Side-chain replacements in a nanobody directed at a VapC toxin

The target was a VapC family toxin from a type II toxin-antitoxin system of Actinomyces. The site combined a leucine-rich helical surface with neighbouring loops and strands bearing several charged residues. Every structure and binding outcome described here was predicted by computation, and none was measured.

Target sequence: MDIILDTNVVAWLLGTGGRRINAPALHTLSDPRNRLWVSSASAYELINKVRLGKWPQAELIALEWNDKLVELDARPLSLEAQDMIAAASLIWEHRDPFDRMISAQAMRRGWALASADHVFKDLHGIALIEC

Starting nanobody (VHH) sequence: EVQLVESGGGVVQPGRSLRLSCAASGFTISSRLMHWVRQAPGKGLEWIGNIFPNGQTYYNPSLKSLVTISRDDSTNTLYLQMNSLRAEDTAIYYCARNFFAGYERPSPSSYWGKGTLVTVSS

Here is the predicted structure of the unmutated complex.
């Protein structure tokens, strides 16, 4: 299957933030039949937070974004107009634009989203891998 | 230039243990998701396990109790420890910077080593 990693999961797998992925999620993320993807939305979210001083621990990831994706064997996923339209249109109380964008990208493609955030459990139609 | 060189293979008796090495150059091994993969004669590729940059490891369920992946940052080397070896563990063993289950055969490249042969026989 194809799996989008949310921004925090990317950082944790790279060793930033100190949190470890639970065993069931790690099984799924490690399965060689699965492909890992990282949204352009996550690039903006992480790099912007680093620039604003809100996530200093992620400075190396921000500096070397493309290389860090390669280090996880993860592929970049561009945002298309249809992704942005779907994100804005989600029937979901959660307002965070980055979470809406990555959710829409996953749902439009029939892909899973890997995240530790419980808000995604309330999103109808999302395939969630709980980290 | 990225290179991966496996070593430590050879002929070993059933029930014994063996440690394989993968020396990396051109990149830092601890900063990268790394895999061990093997190919038995006449068979497809079998994924053994991986190690993430954060140090977490995962193993193929069929091999979980028999193998351990580790690395040494000071020598930039990835290891595969194999215990209780069986004849069915006879294979060419590769370390790799990527792996996808759709691969039918290894290809020597900057992402794959040339492999090291392990033969388990009496």
């Amino acid at each position: 299957m194809d799996i989008i990693l949310d921004t925090n999961v990317v950082a944790w797998l790279l060793g930033t933030g100190g949190r470890r992925i639970n065993a069931p999620a790690l099984h799924t993320l490690s399965d060689p039949r699965n492909r890992l993807w990282v949204s352009s939305a996550s690039a903006y979210e992480l790099i912007n937070k680093v620039r604003l001083g809100k996530w200093p621990q992620a400075e190396l990831i921000a500096l070397e974004w493309n290389d860090k994706l390669v280090e996880l064997d993860a592929r970049p996923l561009s945002l298309e107009a249809q992704d942005m339209i779907a994100a804005a249109s989600l029937i979901w109380e959660h307002r965070d634009p980055f979470d809406r964008m990555i959710s829409a990208q996953a749902m439009r493609r029939g892909w899973a989203l890997a995240s530790a955030d419980h808000v995604f459990k309330d999103l109808h139609g999302i395939a969630l891998i709980e980290c | 230039e990225v290179q991966l060189v496996e070593s430590g293979g050879g002929v070993v008796q059933p029930g014994r243990s063996l440690r394989l090495s993968c020396a990396a150059s051109g990149f830092t091994i601890s900063s990268r998701l790394m895999h061990w993969v093997r190919q038995a004669p006449g068979k497809g590729l079998e994924w053994i396990g991986n190690i993430f940059p954060n140090g977490q490891t995962y193993y193929n369920p069929s091999l979980k109790s028999l193998v351990t992946i580790s690395r040494d940052d000071s020598t930039n080397t990835l290891y595969l420890q194999m215990n209780s070896l069986r004849a069915e563990d006879t294979a060419i063993y590769y370390c790799a910077r990527n792996f996808f289950a759709g691969y039918e055969r290894p290809s020597p490249s900057s992402y794959w080593g040339k492999g090291t042969l392990v033969t388990v026989s009496s």

Residues were numbered sequentially along each chain, not by an antibody scheme. In the starting complex, the binder's CDR2 loop lay against target W12 to L14, R20, I21, L26, H27 and S30. CDR1 met target V70 to L72, CDR3 covered target P32 to R35, and framework residue W47 rested on target S30 and P32. Each mutant was made from the working design, meaning the best binder up to that point, and compared with it.

1. Replacing N with H at position 50, in CDR2, left computed binding about the same. Histidine preserved the hydrogen bond to target S30 and also packed against that serine. Elsewhere, binder R32 gained a salt bridge with target E71, while binder W47, P53 and Y58 lost some packing. These shifts may have offset one another, and N50 was retained.

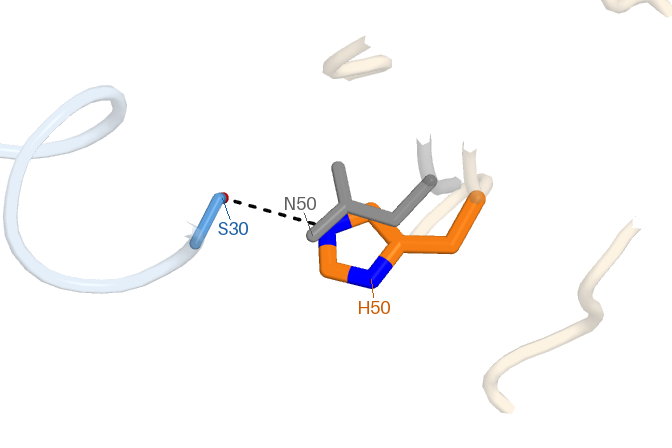
N to H at position 50 beside target S30, with the old side chain in gray, the new one in orange and the target in blue. Each close-up shows one of several predicted models, with close polar atoms joined by dashes; the text goes by what most predictions agree on, which may be fewer bonds.

2. F to R at position 100, in CDR3, was predicted to strengthen binding. Phenylalanine had lain across target P32, R33, N34 and R35, whereas arginine formed a hydrogen bond to the backbone of target D73, despite approaching the like charge of target R75. This largely polar edge of the site may suit a polar side chain better than an aromatic ring. R100 was carried forward.

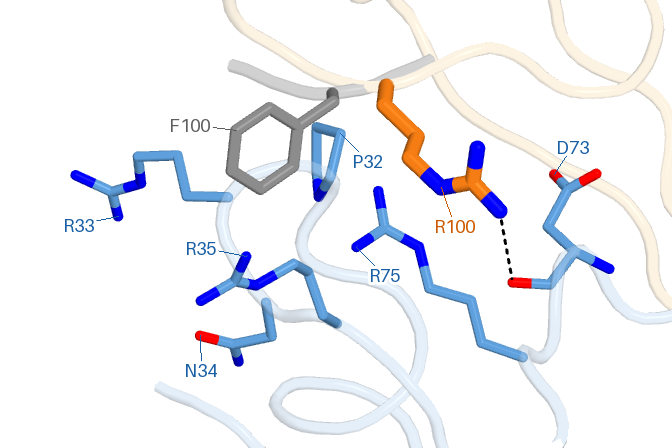
F to R at position 100, with target P32 to R35, D73 and R75.

3. With R to T at position 100, computed binding was essentially unchanged. Threonine gave up the bond to target D73 and only grazed target P32, but it also removed the positive charge near target R75. Since so small a residue did as well, the preceding gain may have owed much to removing phenylalanine. The working design kept R100.

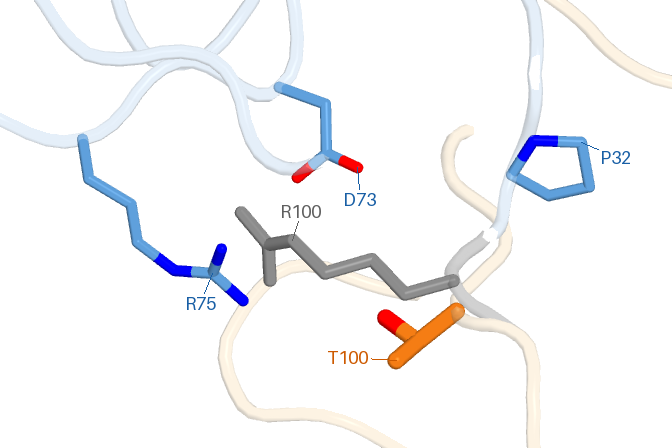
R to T at position 100, with target P32, D73 and R75.

4. N to F at position 54, in CDR2, was predicted to weaken binding greatly. Asparagine had hydrogen-bonded to the backbone of target W12, packed against target L13 and joined L13 in a main-chain hydrogen bond. The mutant could not be placed reliably, so its contacts were unknown. A bulky ring with no hydrogen-bonding group plausibly fitted poorly so near the target backbone, and N54 stayed.

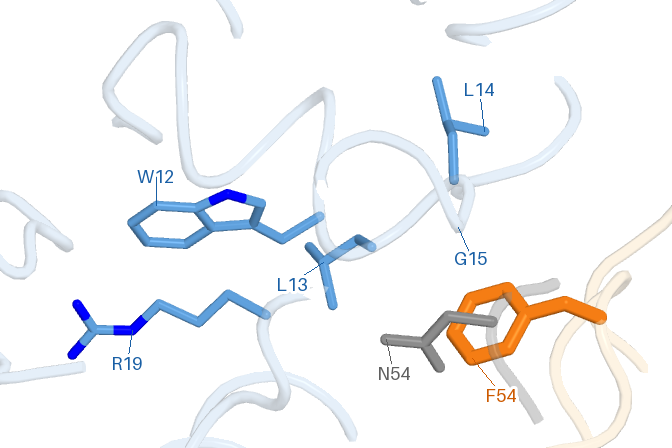
N to F at position 54, with target W12 to G15 and R19.

5. After P to F at position 53, also in CDR2, computed binding went down sharply. Proline had nestled against target L14 and L72, and no dependable binding arrangement emerged for phenylalanine. Although both residues are hydrophobic, the larger one may have crowded the leucines or cost the loop a shape that proline maintained. The replacement was dropped.

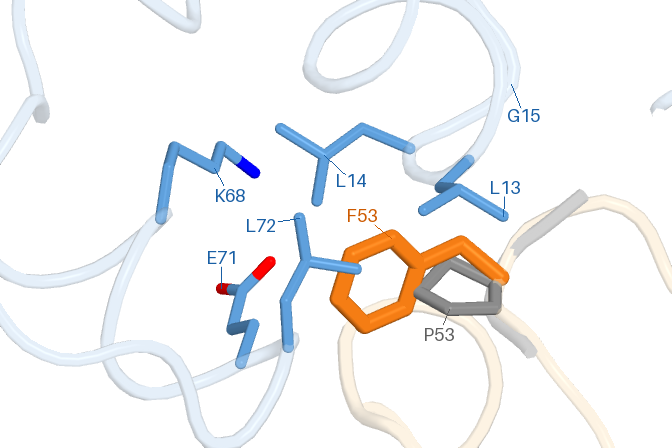
P to F at position 53, laid onto the earlier design's pose, with target L13 to G15, K68, E71 and L72.

6. The mutant with Y to A at position 58, in CDR2, was predicted to bind much more tightly. Tyrosine had contacted target L26, H27 and S30 and hydrogen-bonded to H27, while alanine touched only L26. However, new packing appeared between binder N50 and target S30, binder F52 and target L29, and binder P61 and target H27. Removing the ring probably let its neighbours settle against this helix. A58 entered the working design.

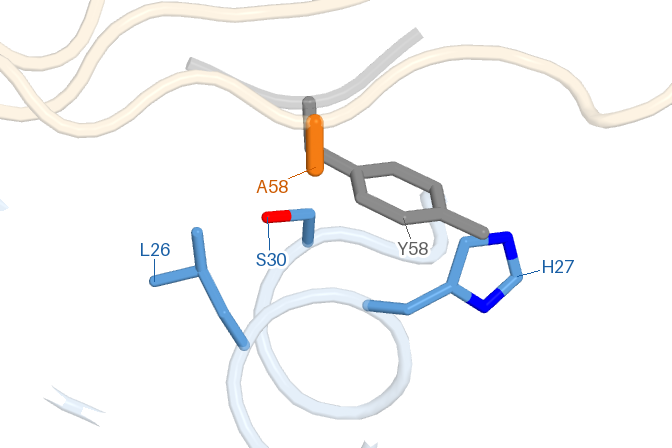
Y to A at position 58, with target L26, H27 and S30.

7. N to H at position 54 was predicted to be very harmful. Histidine kept the main-chain bond with target L13 and packed against target W12 and L13, but its side chain bonded to the backbone of L13 instead of W12. A new contact between binder Y103 and target R33 did not compensate. Asparagine's size and its particular bond to W12 therefore appeared important, and it was retained.

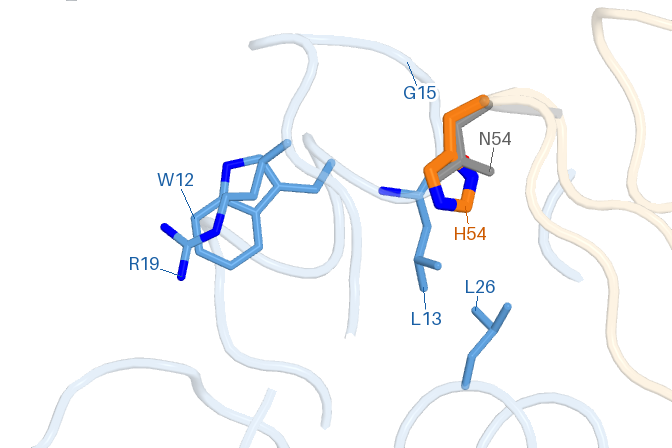
N to H at position 54, with target W12, L13, G15, R19 and L26.

8. Together, Y to F at position 59 and Y to R at position 103 made little difference to computed binding. Either ring at CDR2 position 59 merely brushed target H27, and neither residue at CDR3 position 103 held a lasting contact. Binder N98 lost its packing against target D73, at no evident cost. Neither replacement was kept.

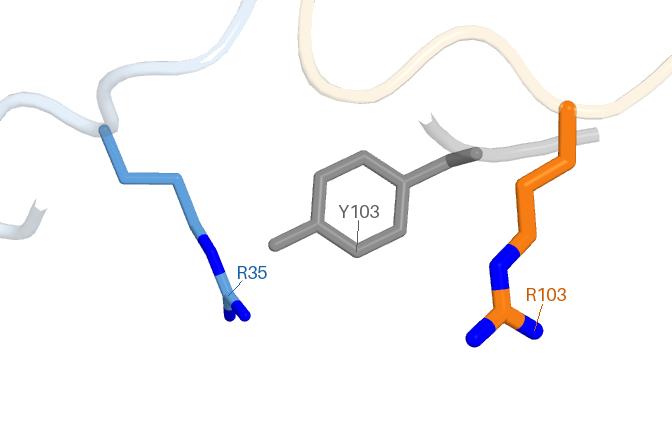
Y to R at position 103, with target R35.

9. N to H at position 50, now in a binder carrying A58 and R100, was predicted to weaken binding. Both residues hydrogen-bonded to target S30 and packed against it, so histidine no longer added a contact. Meanwhile, binder F52, P53 and N98 lost their packing against target L29, L72 and D73, respectively. The closer fit around S30 may have left less room for a ring that had been tolerated earlier. N50 remained.

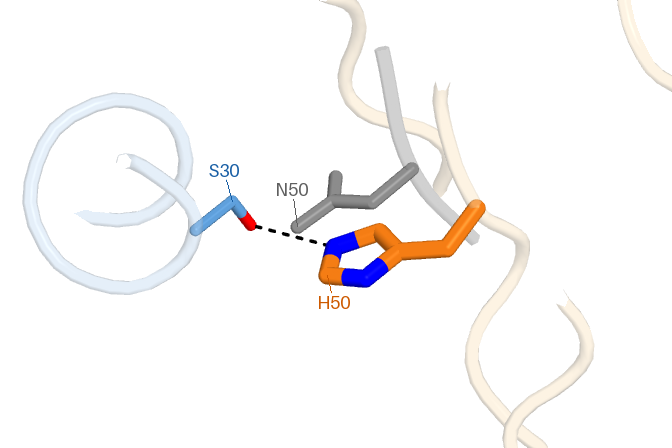
N to H at position 50, with target S30.

10. With N to L at position 54, computed binding fell steeply. Leucine touched target G18 but lost the hydrogen bonds to target W12 and L13. Binder L33 also lost its main-chain bond with target E71, and binder N50 and F52 lost packing, although binder R32 and R100 gained contacts with target E71 and D73. Because leucine is close to asparagine in size, the result suggested a need for the polar amide. It was not adopted.

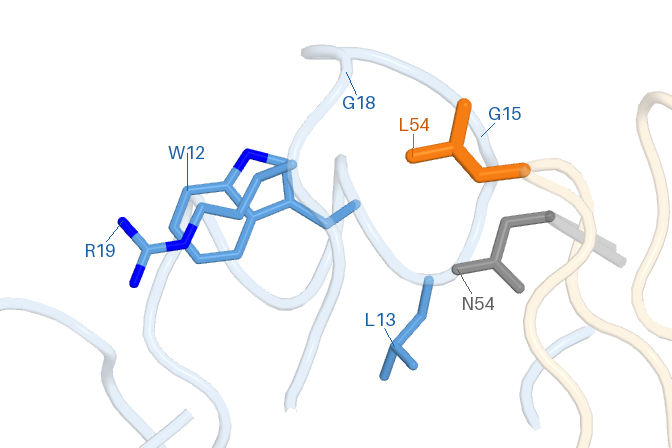
N to L at position 54, with target W12, L13, G15, G18 and R19.

11. L to E at position 33, in CDR1, was predicted to be harmless but brought no gain. Glutamate preserved the main-chain bond with target E71 and the packing against target L72, which may explain its tolerance near the like charge of target D73. Binder R100 exchanged a salt bridge with D73 for packing and a backbone hydrogen bond, and binder A101 lost its main-chain bond with target P32. L33 was kept.

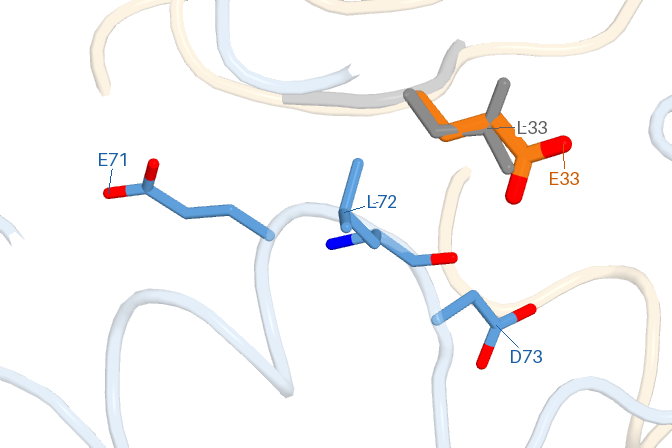
L to E at position 33, with target E71, L72 and D73.

12. Y to G at position 103 had no appreciable effect on computed binding. Neither residue engaged the target steadily, consistent with the ring contributing little. The working design was unchanged.

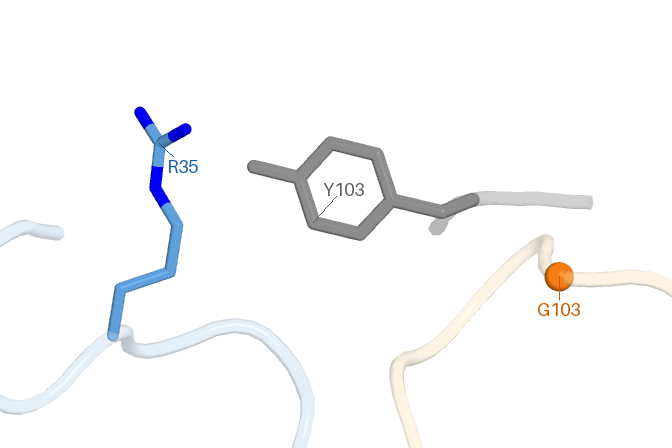
Y to G at position 103, with target R35.

13. The mutant combining R to Y at position 32 with A to D at position 101 was predicted to bind more tightly. In CDR1, tyrosine lay against target V70 and E71, as arginine had. In CDR3, aspartate traded alanine's main-chain bond with target P32 and contact with target R33 for a salt bridge with target R75. The charge pairing was a plausible contributor, but neither replacement was tested alone. Both were carried forward.

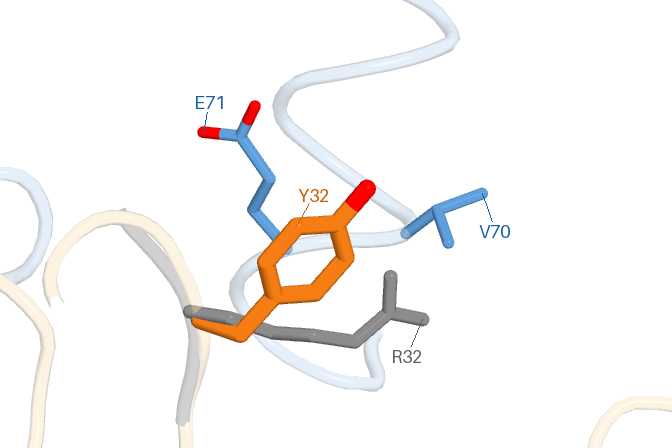
R to Y at position 32, with target V70 and E71.

14. When P to S at position 53 was paired with Y to H at position 103, computed binding went down. Serine hydrogen-bonded to the backbone of target L13 but lacked proline's packing against target L14 and L72. Histidine lost the contacts that binder Y103 by then made with target P32 and R33. The tolerance of position 103 in other mutants pointed to the loss of proline, although this pair did not separate the effects. Both were discarded.

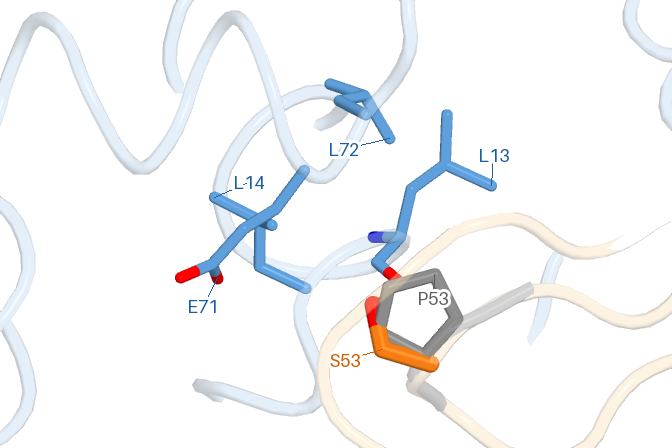
P to S at position 53, with target L13, L14, E71 and L72.

15. D to W at position 101 left predicted binding about level. Tryptophan gave up the salt bridge with target R75, but spread over target R35, W37 and R75 and hydrogen-bonded to the backbone of target D73. Broad packing apparently could substitute for charge pairing here. D101 stayed in place.

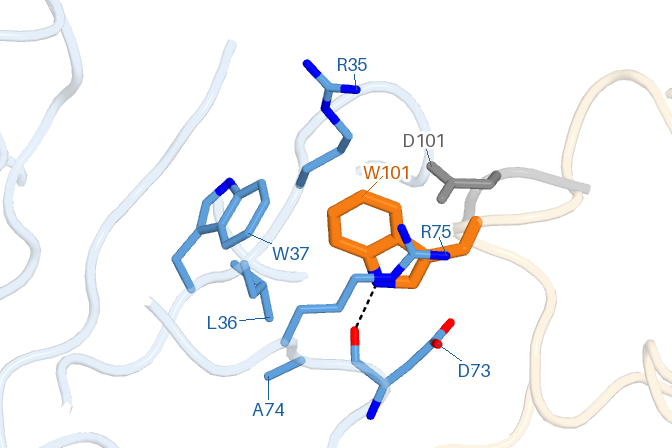
D to W at position 101, with target R35 to W37 and D73 to R75.

16. Y to P at position 103 was predicted to be neutral. Tyrosine's contacts with target P32 and R33 disappeared, and proline made no lasting ones, while binder R100 gained a hydrogen bond to the backbone of target S30. The lost packing was presumably either minor or compensated. Proline was not adopted.

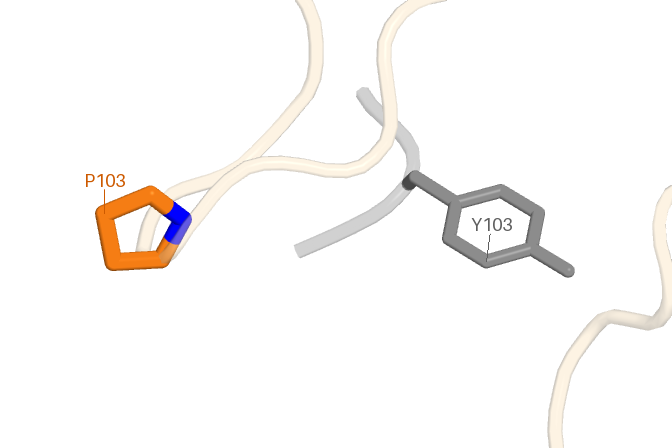
Y to P at position 103, with the old binder laid onto the new pose and no target residue near enough to draw.

17. After Y to E at position 103, computed binding again held steady. Glutamate lost the packing against target P32 and R33 and formed no stable salt bridge with R33, despite their opposite charges. This supported a peripheral role for the position, and Y103 was retained.

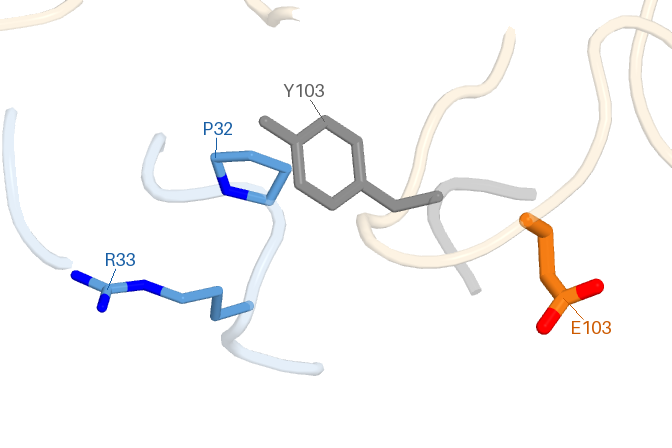
Y to E at position 103, with target P32 and R33.

The best design overall was mutant 13, which carried R to Y at position 32, Y to A at position 58, F to R at position 100 and A to D at position 101. It was predicted to bind much more tightly than the starting nanobody, and its interface was modelled with confidence.

Final nanobody sequence: EVQLVESGGGVVQPGRSLRLSCAASGFTISSYLMHWVRQAPGKGLEWIGNIFPNGQTAYNPSLKSLVTISRDDSTNTLYLQMNSLRAEDTAIYYCARNFRDGYERPSPSSYWGKGTLVTVSS

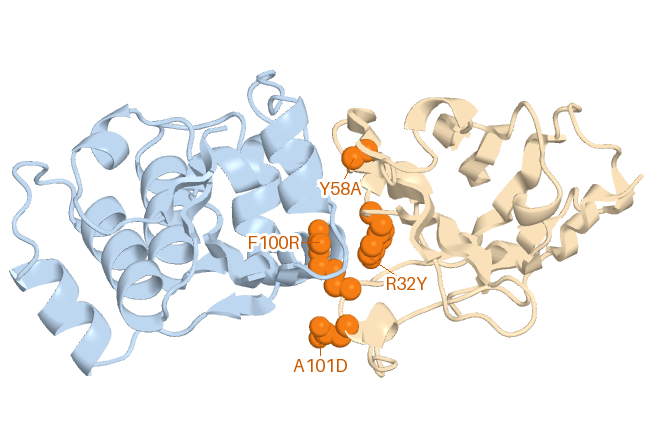
The whole final complex, with the target in pale blue, the binder in pale orange and side chains that differ from the start as orange spheres.

The predictions favored a closely fitting CDR2 above all. They called for asparagine at binder position 54, bonded to the backbone of target W12 and L13, and proline at 53, against target L14 and L72. A small residue at 58 appeared to let binder N50 and F52 close on target S30 and L29. Binder W47, F52, Q56 and F99 also supported the interface but were never varied, so their preferences remained untested.

The other loops allowed more latitude. Binder position 33 accepted leucine or glutamate with its main-chain bond to target E71 intact, and position 100 favored polar arginine or threonine over phenylalanine. Y32 and D101 were predicted to be helpful as a pair, tryptophan served about equally at 101, and position 103 showed no clear preference. On these predictions, the choices to avoid were aromatic or hydrophobic substitutes for N54, the loss of P53, a bulky tyrosine at 58, and histidine at 50 once the fit around target S30 had tightened.